Client: My target is a DUF6455 domain-containing protein from Thalassobaculum, possibly just one domain of it.

Target sequence: MLGTRWVEEHSALFGRMAERKGVDWSKVTGPADAIAVRHAVHACLSCRDVAACRTALDAPADTPQDMEFCPNRELFERFTRTG

Starting minibinder: NHKKKARKMKALIKAKMKQVIKEEEKKLKKKAGKNKRAKRNLSIVSSMIEFIVSDLLGLIPDDNEDDTEEDFRKLARRLIPFAKKVLRAVIAAA

Backbone model:
Amino acid sequence: MLGTRWVEEHSALFGRMAERKGVDWSKVTGPADAIAVRHAVHACLSCRDVAACRTALDAPADTPQDMEFCPNRELFERFTRTG
Amino acid sequence: NHKKKARKMKALIKAKMKQVIKEEEKKLKKKAGKNKRAKRNLSIVSSMIEFIVSDLLGLIPDDNEDDTEEDFRKLARRLIPFAKKVLRAVIAAA
């Protein structure tokens, strides 16, 4: 059961992870891209690895972190500025 | 009674987010000037954010008695800056 606090926490983490991964929102150029982002938000809301996510994001950006837990790693690569 | 309060807060957040997105999009369209591609991308991203806001609010049950007015306000405080940041990124890349 999703509460308001759950939704707030996960949407904040989604935004932090997208920033950490270098997502360029200008690469959302068509309806299919927008649908993919919506799907990624839902995947994040279903994610049970909040503690791992928070720990990885609280580490300095220049410290390598294992983020295999994240269901959205492929989506973020799709919209990365350099990719 | 709790259900009514939750529906009212969701409606207020949805209306506020729609207003924020509309106002930010208006300012950014001015900044885009004659760049039609940037304006089209802005419209796509604007619509995406409105759908995401609707999706997020729809996932919150109306009968969660643990949710307070402050919890809803905190959610809005997170969504507003995020929406502006995403919209601004579209134009900054143009």

How does the binder sit?

Consultant: Its second helix lies along target residues T29 to L45, the following loop meets the target's N-terminus around T4, and its third helix runs from there toward target W25. Every structure and effect here comes from prediction, with no binding measurements behind it.

Client: The first step makes two binder mutations, N41T and L56K. What happens?

Consultant: The pair is predicted to be advantageous and becomes the baseline. On the second helix, T41 touches target T29 just as asparagine did. K56 keeps leucine's contact with target V7, gives up L45 and gains a hydrogen bond to S11. Lysine's long stem and polar tip may suit this mixed surface, though the mutations share the credit.

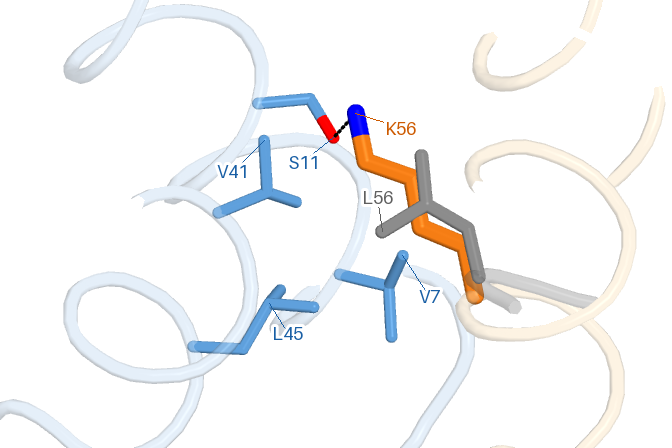
L56K near target V7, S11, V41 and L45, with the old side chain gray, the new one orange and target residues blue. Only one of the repeated predictions is pictured each time, with dashes for its possible hydrogen bonds; the description keeps to bonds found in a majority of the models.

Client: What about D66E in the loop?

Consultant: It is predicted to be tolerated, with no real change, so the baseline stays. The longer acid only grazes target R5, whose backbone hydrogen bond partner was D66 in the starting model.

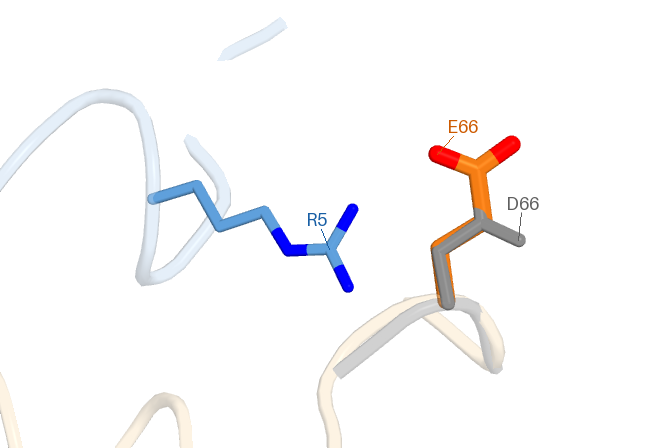
D66E beside target R5.

Client: And I52V, on the second helix?

Consultant: That variant is predicted to bind more weakly. Valine still meets target R38 and V41, but with one carbon fewer it may fill the space less snugly.

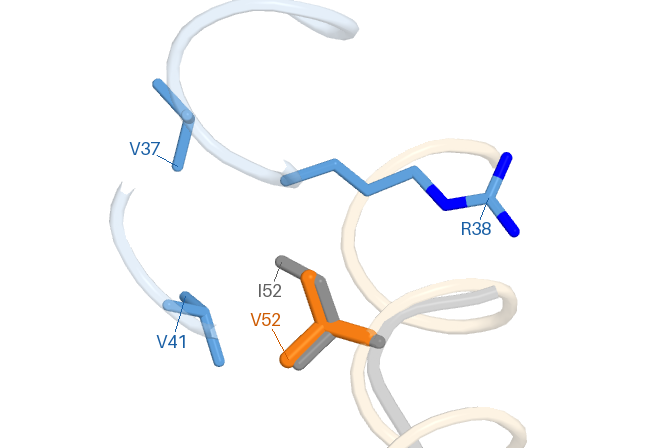
I52V with target V37, R38 and V41.

Client: Suppose we combine M48L and K85Q.

Consultant: Together they are expected to hurt badly, and the model cannot place the binder reliably. M48 lay against target A34 and V37, while K85, on the third helix, only brushed E19. That makes M48L the likelier cause, but it isn't isolated.

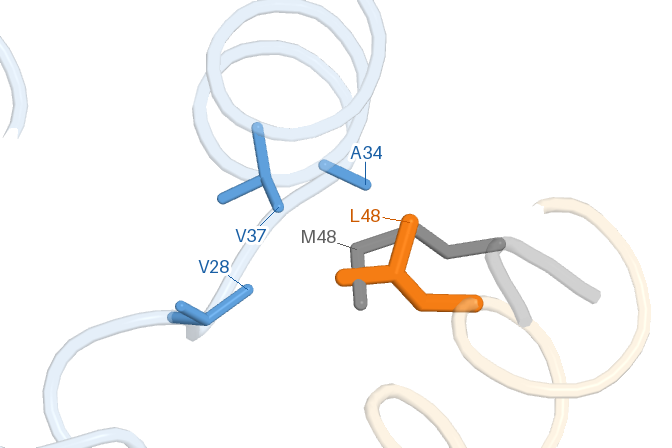
M48L with target V28, A34 and V37.

Client: How does I44L fare?

Consultant: It is predicted to be tolerated, without improving on the baseline, so I44 stays. Leucine keeps the contacts with target G30 and P31 and adds T29 and A34. Touching more residues need not mean a better fit.

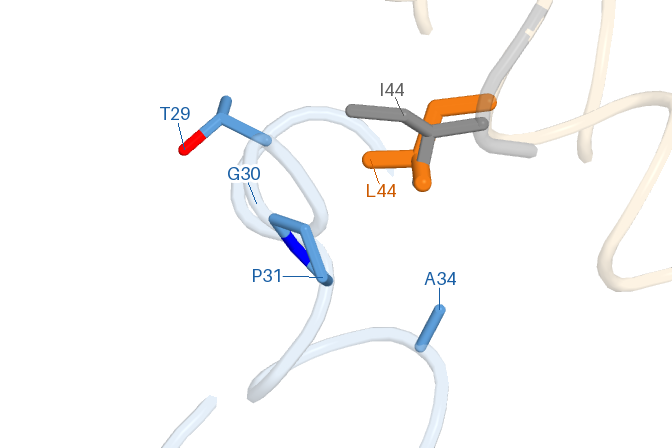
I44L with target T29, G30, P31 and A34.

Client: What of M48K with I52L?

Consultant: This pair is predicted to be very damaging. K48 holds target A34 but loses V37, and L52 trades V41 for V37. Binder I44 also slips off G30 and P31. A charge on this hydrophobic patch is plausibly costly, though the reshaped residue 52 may contribute.

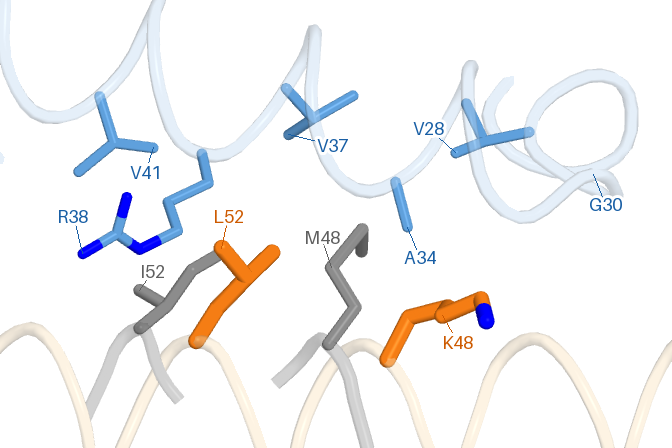
M48K and I52L with target V28, G30, A34, V37, R38 and V41.

Client: And T41Q with K56V?

Consultant: The combination is expected to hurt. Q41 still touches target T29 and adds hydrogen bonds to the backbone of S26 and V28. V56 keeps V7, but its side chain cannot hydrogen bond to S11. That loss may outweigh the new bonds, although the effects can't be separated.

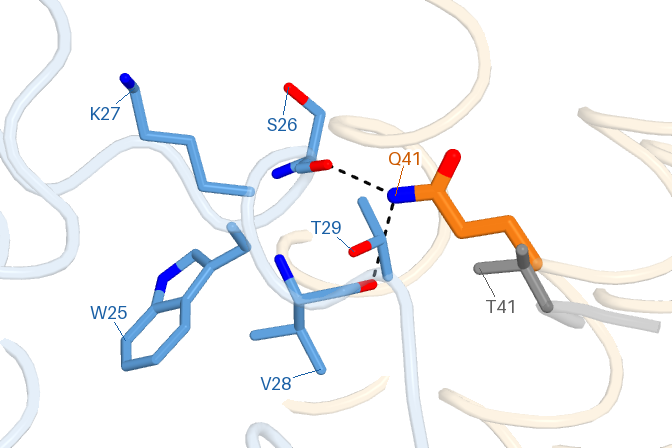
T41Q with target W25, S26, K27, V28 and T29.

Client: What does L59F do?

Consultant: It is predicted to bind more tightly and joins the baseline. At the end of the second helix, leucine touched target L2 and L45; phenylalanine keeps both and reaches W6 and V7. The larger ring probably fills this hydrophobic site more completely. Nearby, binder K56 gains contact with target V41, and binder N64 forms a hydrogen bond to the L2 backbone.

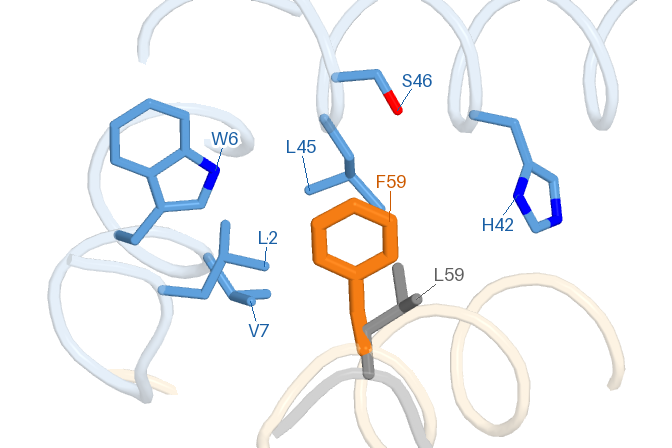
L59F among target L2, W6, V7, H42, L45 and S46.

Client: How about I60S and D66P, both in the loop?

Consultant: They are predicted to be severely damaging, leaving the binding mode uncertain. I60 covered target G3, T4 and V7, whereas D66 hardly reached R5. Serine removes hydrophobic bulk and proline restricts the backbone; either could unsettle the loop.

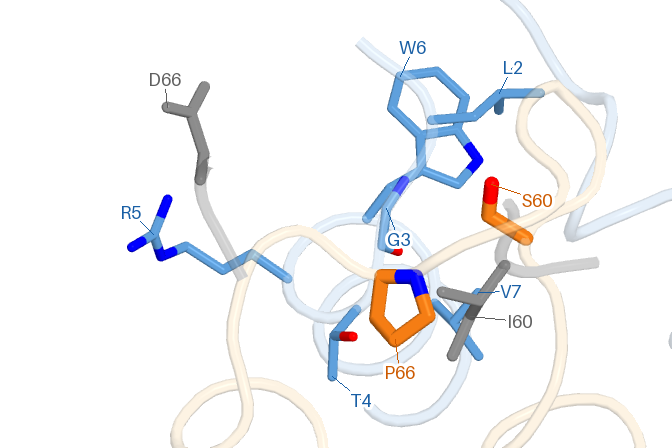
I60S and D66P overlaid on the baseline pose, with target L2 through V7.

Client: And D71E with L75Y, on the third helix?

Consultant: These are expected to hurt greatly, and no dependable complex emerges. D71 touched target T4 and formed a salt bridge with R5, while L75 nestled against T4, V7 and E8. Tyrosine may be too bulky, or the longer acid may misplace its charge.

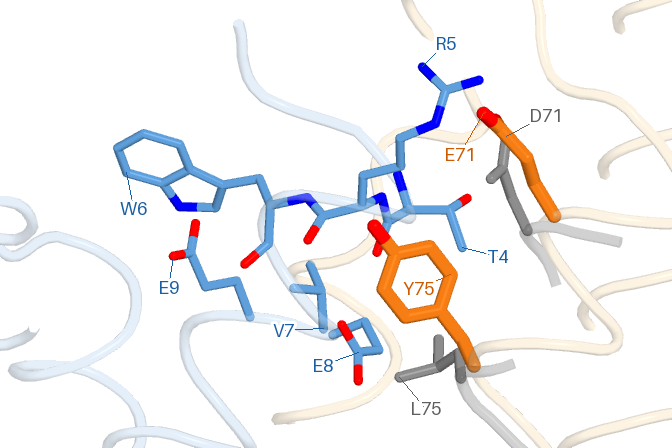
L75Y and D71E overlaid on the baseline pose, with target T4 through E9.

Client: What happens with F82Y?

Consultant: It is predicted to be highly damaging, with no trustworthy placement of the binder. F82, further along the third helix, rested against target F14. Tyrosine adds only a hydroxyl, so I infer that this spot lacks room or a polar partner for it.

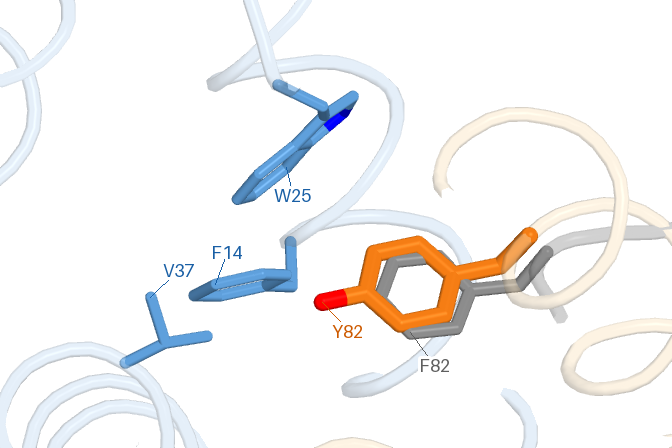
F82Y overlaid on the baseline pose, with target F14, W25 and V37.

Client: Suppose D66E comes with L75V.

Consultant: That is expected to hurt a great deal, and the model settles on no reliable arrangement. D66 only skimmed target R5, and D66E alone was tolerated on the earlier baseline. Suspicion therefore falls on valine, which may be too short to replace leucine against T4, V7 and E8.

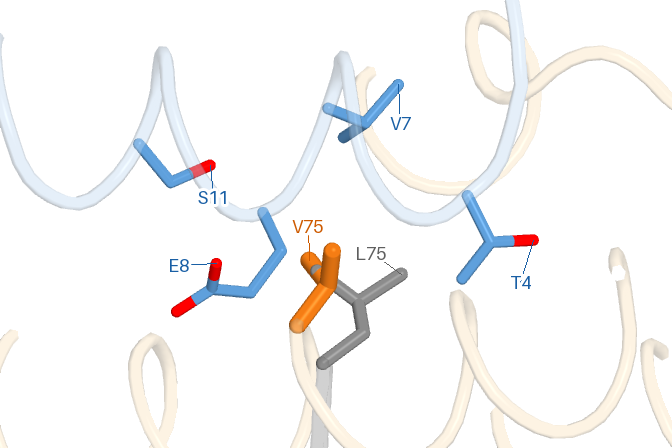
L75V overlaid on the baseline pose, with target T4, V7, E8 and S11.

Client: What about D55S and K74R?

Consultant: The pair is predicted to be strongly damaging, and the docking becomes uncertain. D55, on the second helix, made a salt bridge with target R38 and a hydrogen bond to H42; K74 touched E8. Arginine preserves a charge while serine removes one, so D55S is the more plausible, though unproven, cause.

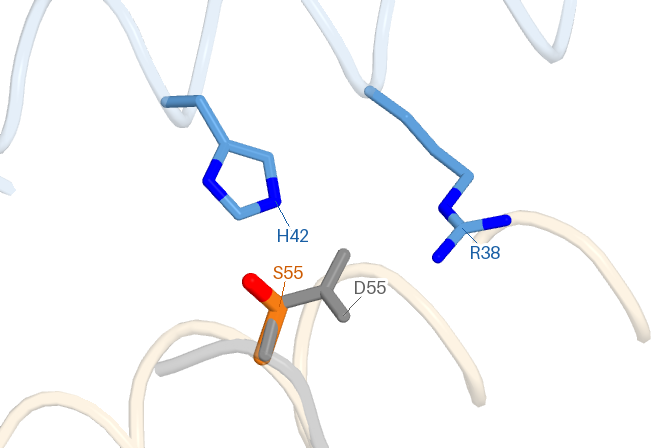
D55S overlaid on the baseline pose, with target R38 and H42.

Client: And K56N?

Consultant: This variant is predicted to bind more weakly. Asparagine keeps the contact with target V7 and the hydrogen bond to S11 but loses V41, and binder R78 loses S11. The hydrogen bond alone seems insufficient; lysine's length or charge probably matters too.

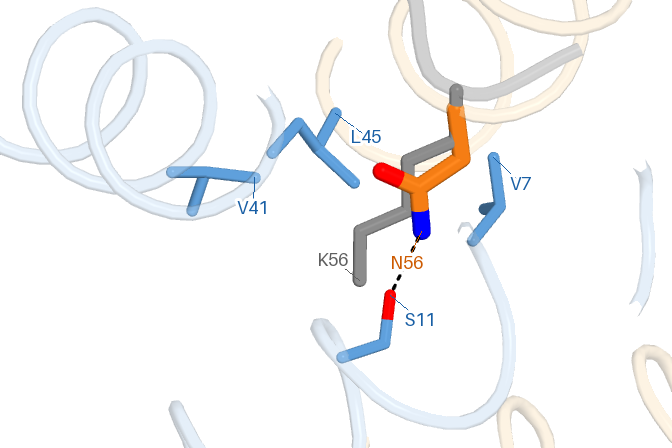
K56N with target V7, S11, V41 and L45.

Client: How does V86A fare?

Consultant: It is predicted to be very damaging, leaving the binder without a credible position. V86, late in the third helix, leaned on target W25. Alanine presumably leaves a gap beside that large ring.

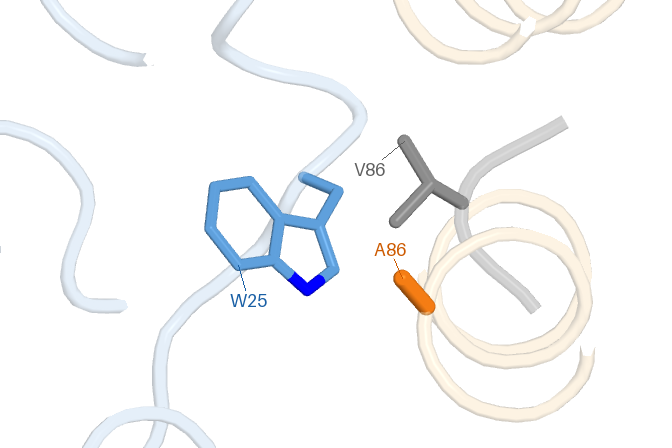
V86A beside target W25.

Client: What of N64F with D67S?

Consultant: These loop mutations are expected to hurt severely, and the complex can't be modelled reliably. N64 hydrogen bonded to the backbone of target L2, and D67 to both the backbone and side chain of T4. Phenylalanine's side chain cannot make such bonds and serine has less reach, so either might loosen the loop.

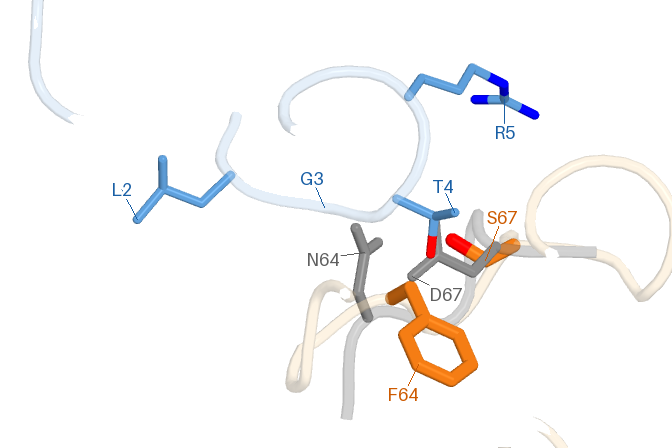
D67S and N64F overlaid on the baseline pose, with target L2, G3, T4 and R5.

Client: And M48W?

Consultant: It is predicted to bind far more weakly. Tryptophan retains target A34 and V37 and adds W25 and V28, while binder I44 loses P31. The extra contacts don't explain the drop; perhaps the rigid ring fits poorly where slender, flexible methionine adapts.

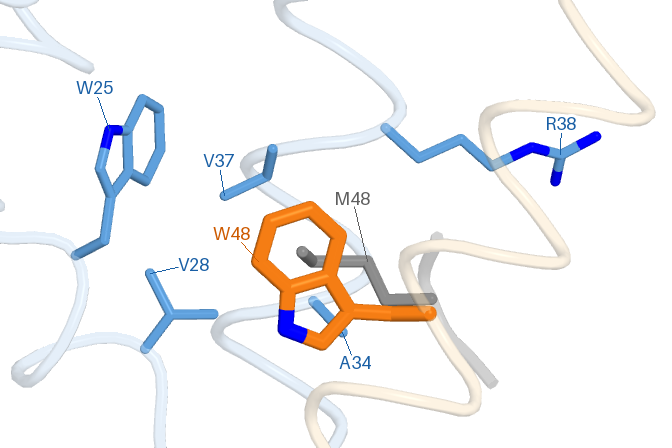
M48W with target W25, V28, A34, V37 and R38.

Client: What do K56F and L75S do?

Consultant: Together they are predicted to be highly damaging. F56 touches target V7, S11, V41 and L45 but forfeits the S11 hydrogen bond. S75 loses V7 and E8 and scarcely reaches T4. Either change could be responsible.

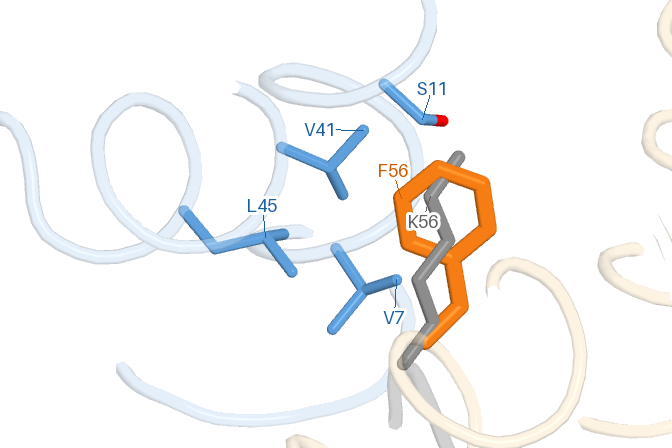
K56F with target V7, S11, V41 and L45.

Client: And D55Y with K56E?

Consultant: They are expected to hurt considerably. Y55 keeps a hydrogen bond to target H42 and gains L45, but the R38 salt bridge disappears. E56 retains V7 and the S11 bond while losing V41. The lost bridge, the reversed charge at 56, or both may account for it.

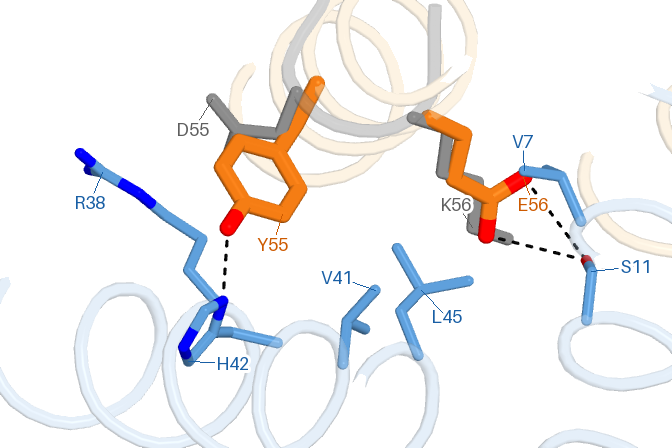
D55Y and K56E with target V7, S11, R38, V41, H42 and L45.

Client: Which design comes out best?

Consultant: The one carrying N41T, L56K and L59F. It is predicted to bind far more tightly than the start, and its interface is modelled with confidence.

Final sequence: NHKKKARKMKALIKAKMKQVIKEEEKKLKKKAGKNKRAKRTLSIVSSMIEFIVSDKLGFIPDDNEDDTEEDFRKLARRLIPFAKKVLRAVIAAA

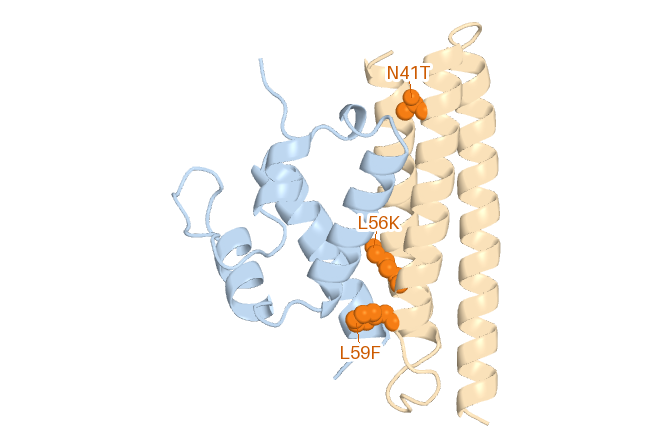
The final complex, with the target pale blue, the binder pale orange and side chains that differ from the start as orange spheres.

Client: So what does this target want from a binder?

Consultant: The predictions favor closely fitted hydrophobic side chains: phenylalanine at binder position 59 against target L2, W6, V7 and L45, methionine at 48 against A34 and V37, isoleucine at 52 against R38 and V41, phenylalanine at 82 against F14, and valine at 86 against W25. At 56 they favor lysine, spanning V7 and V41 while bonding to S11.

Paired mutations suggest, less firmly, keeping binder I60 and L75 over target T4 and V7, the salt bridges from binder D55 to R38 and D71 to R5, and the loop's hydrogen bonds from N64 and D67. Position 44 accepts leucine and 66 accepts glutamate. The predictions argue against shrinking 52, 56 or 86, putting tryptophan at 48, or adding a hydroxyl at 82.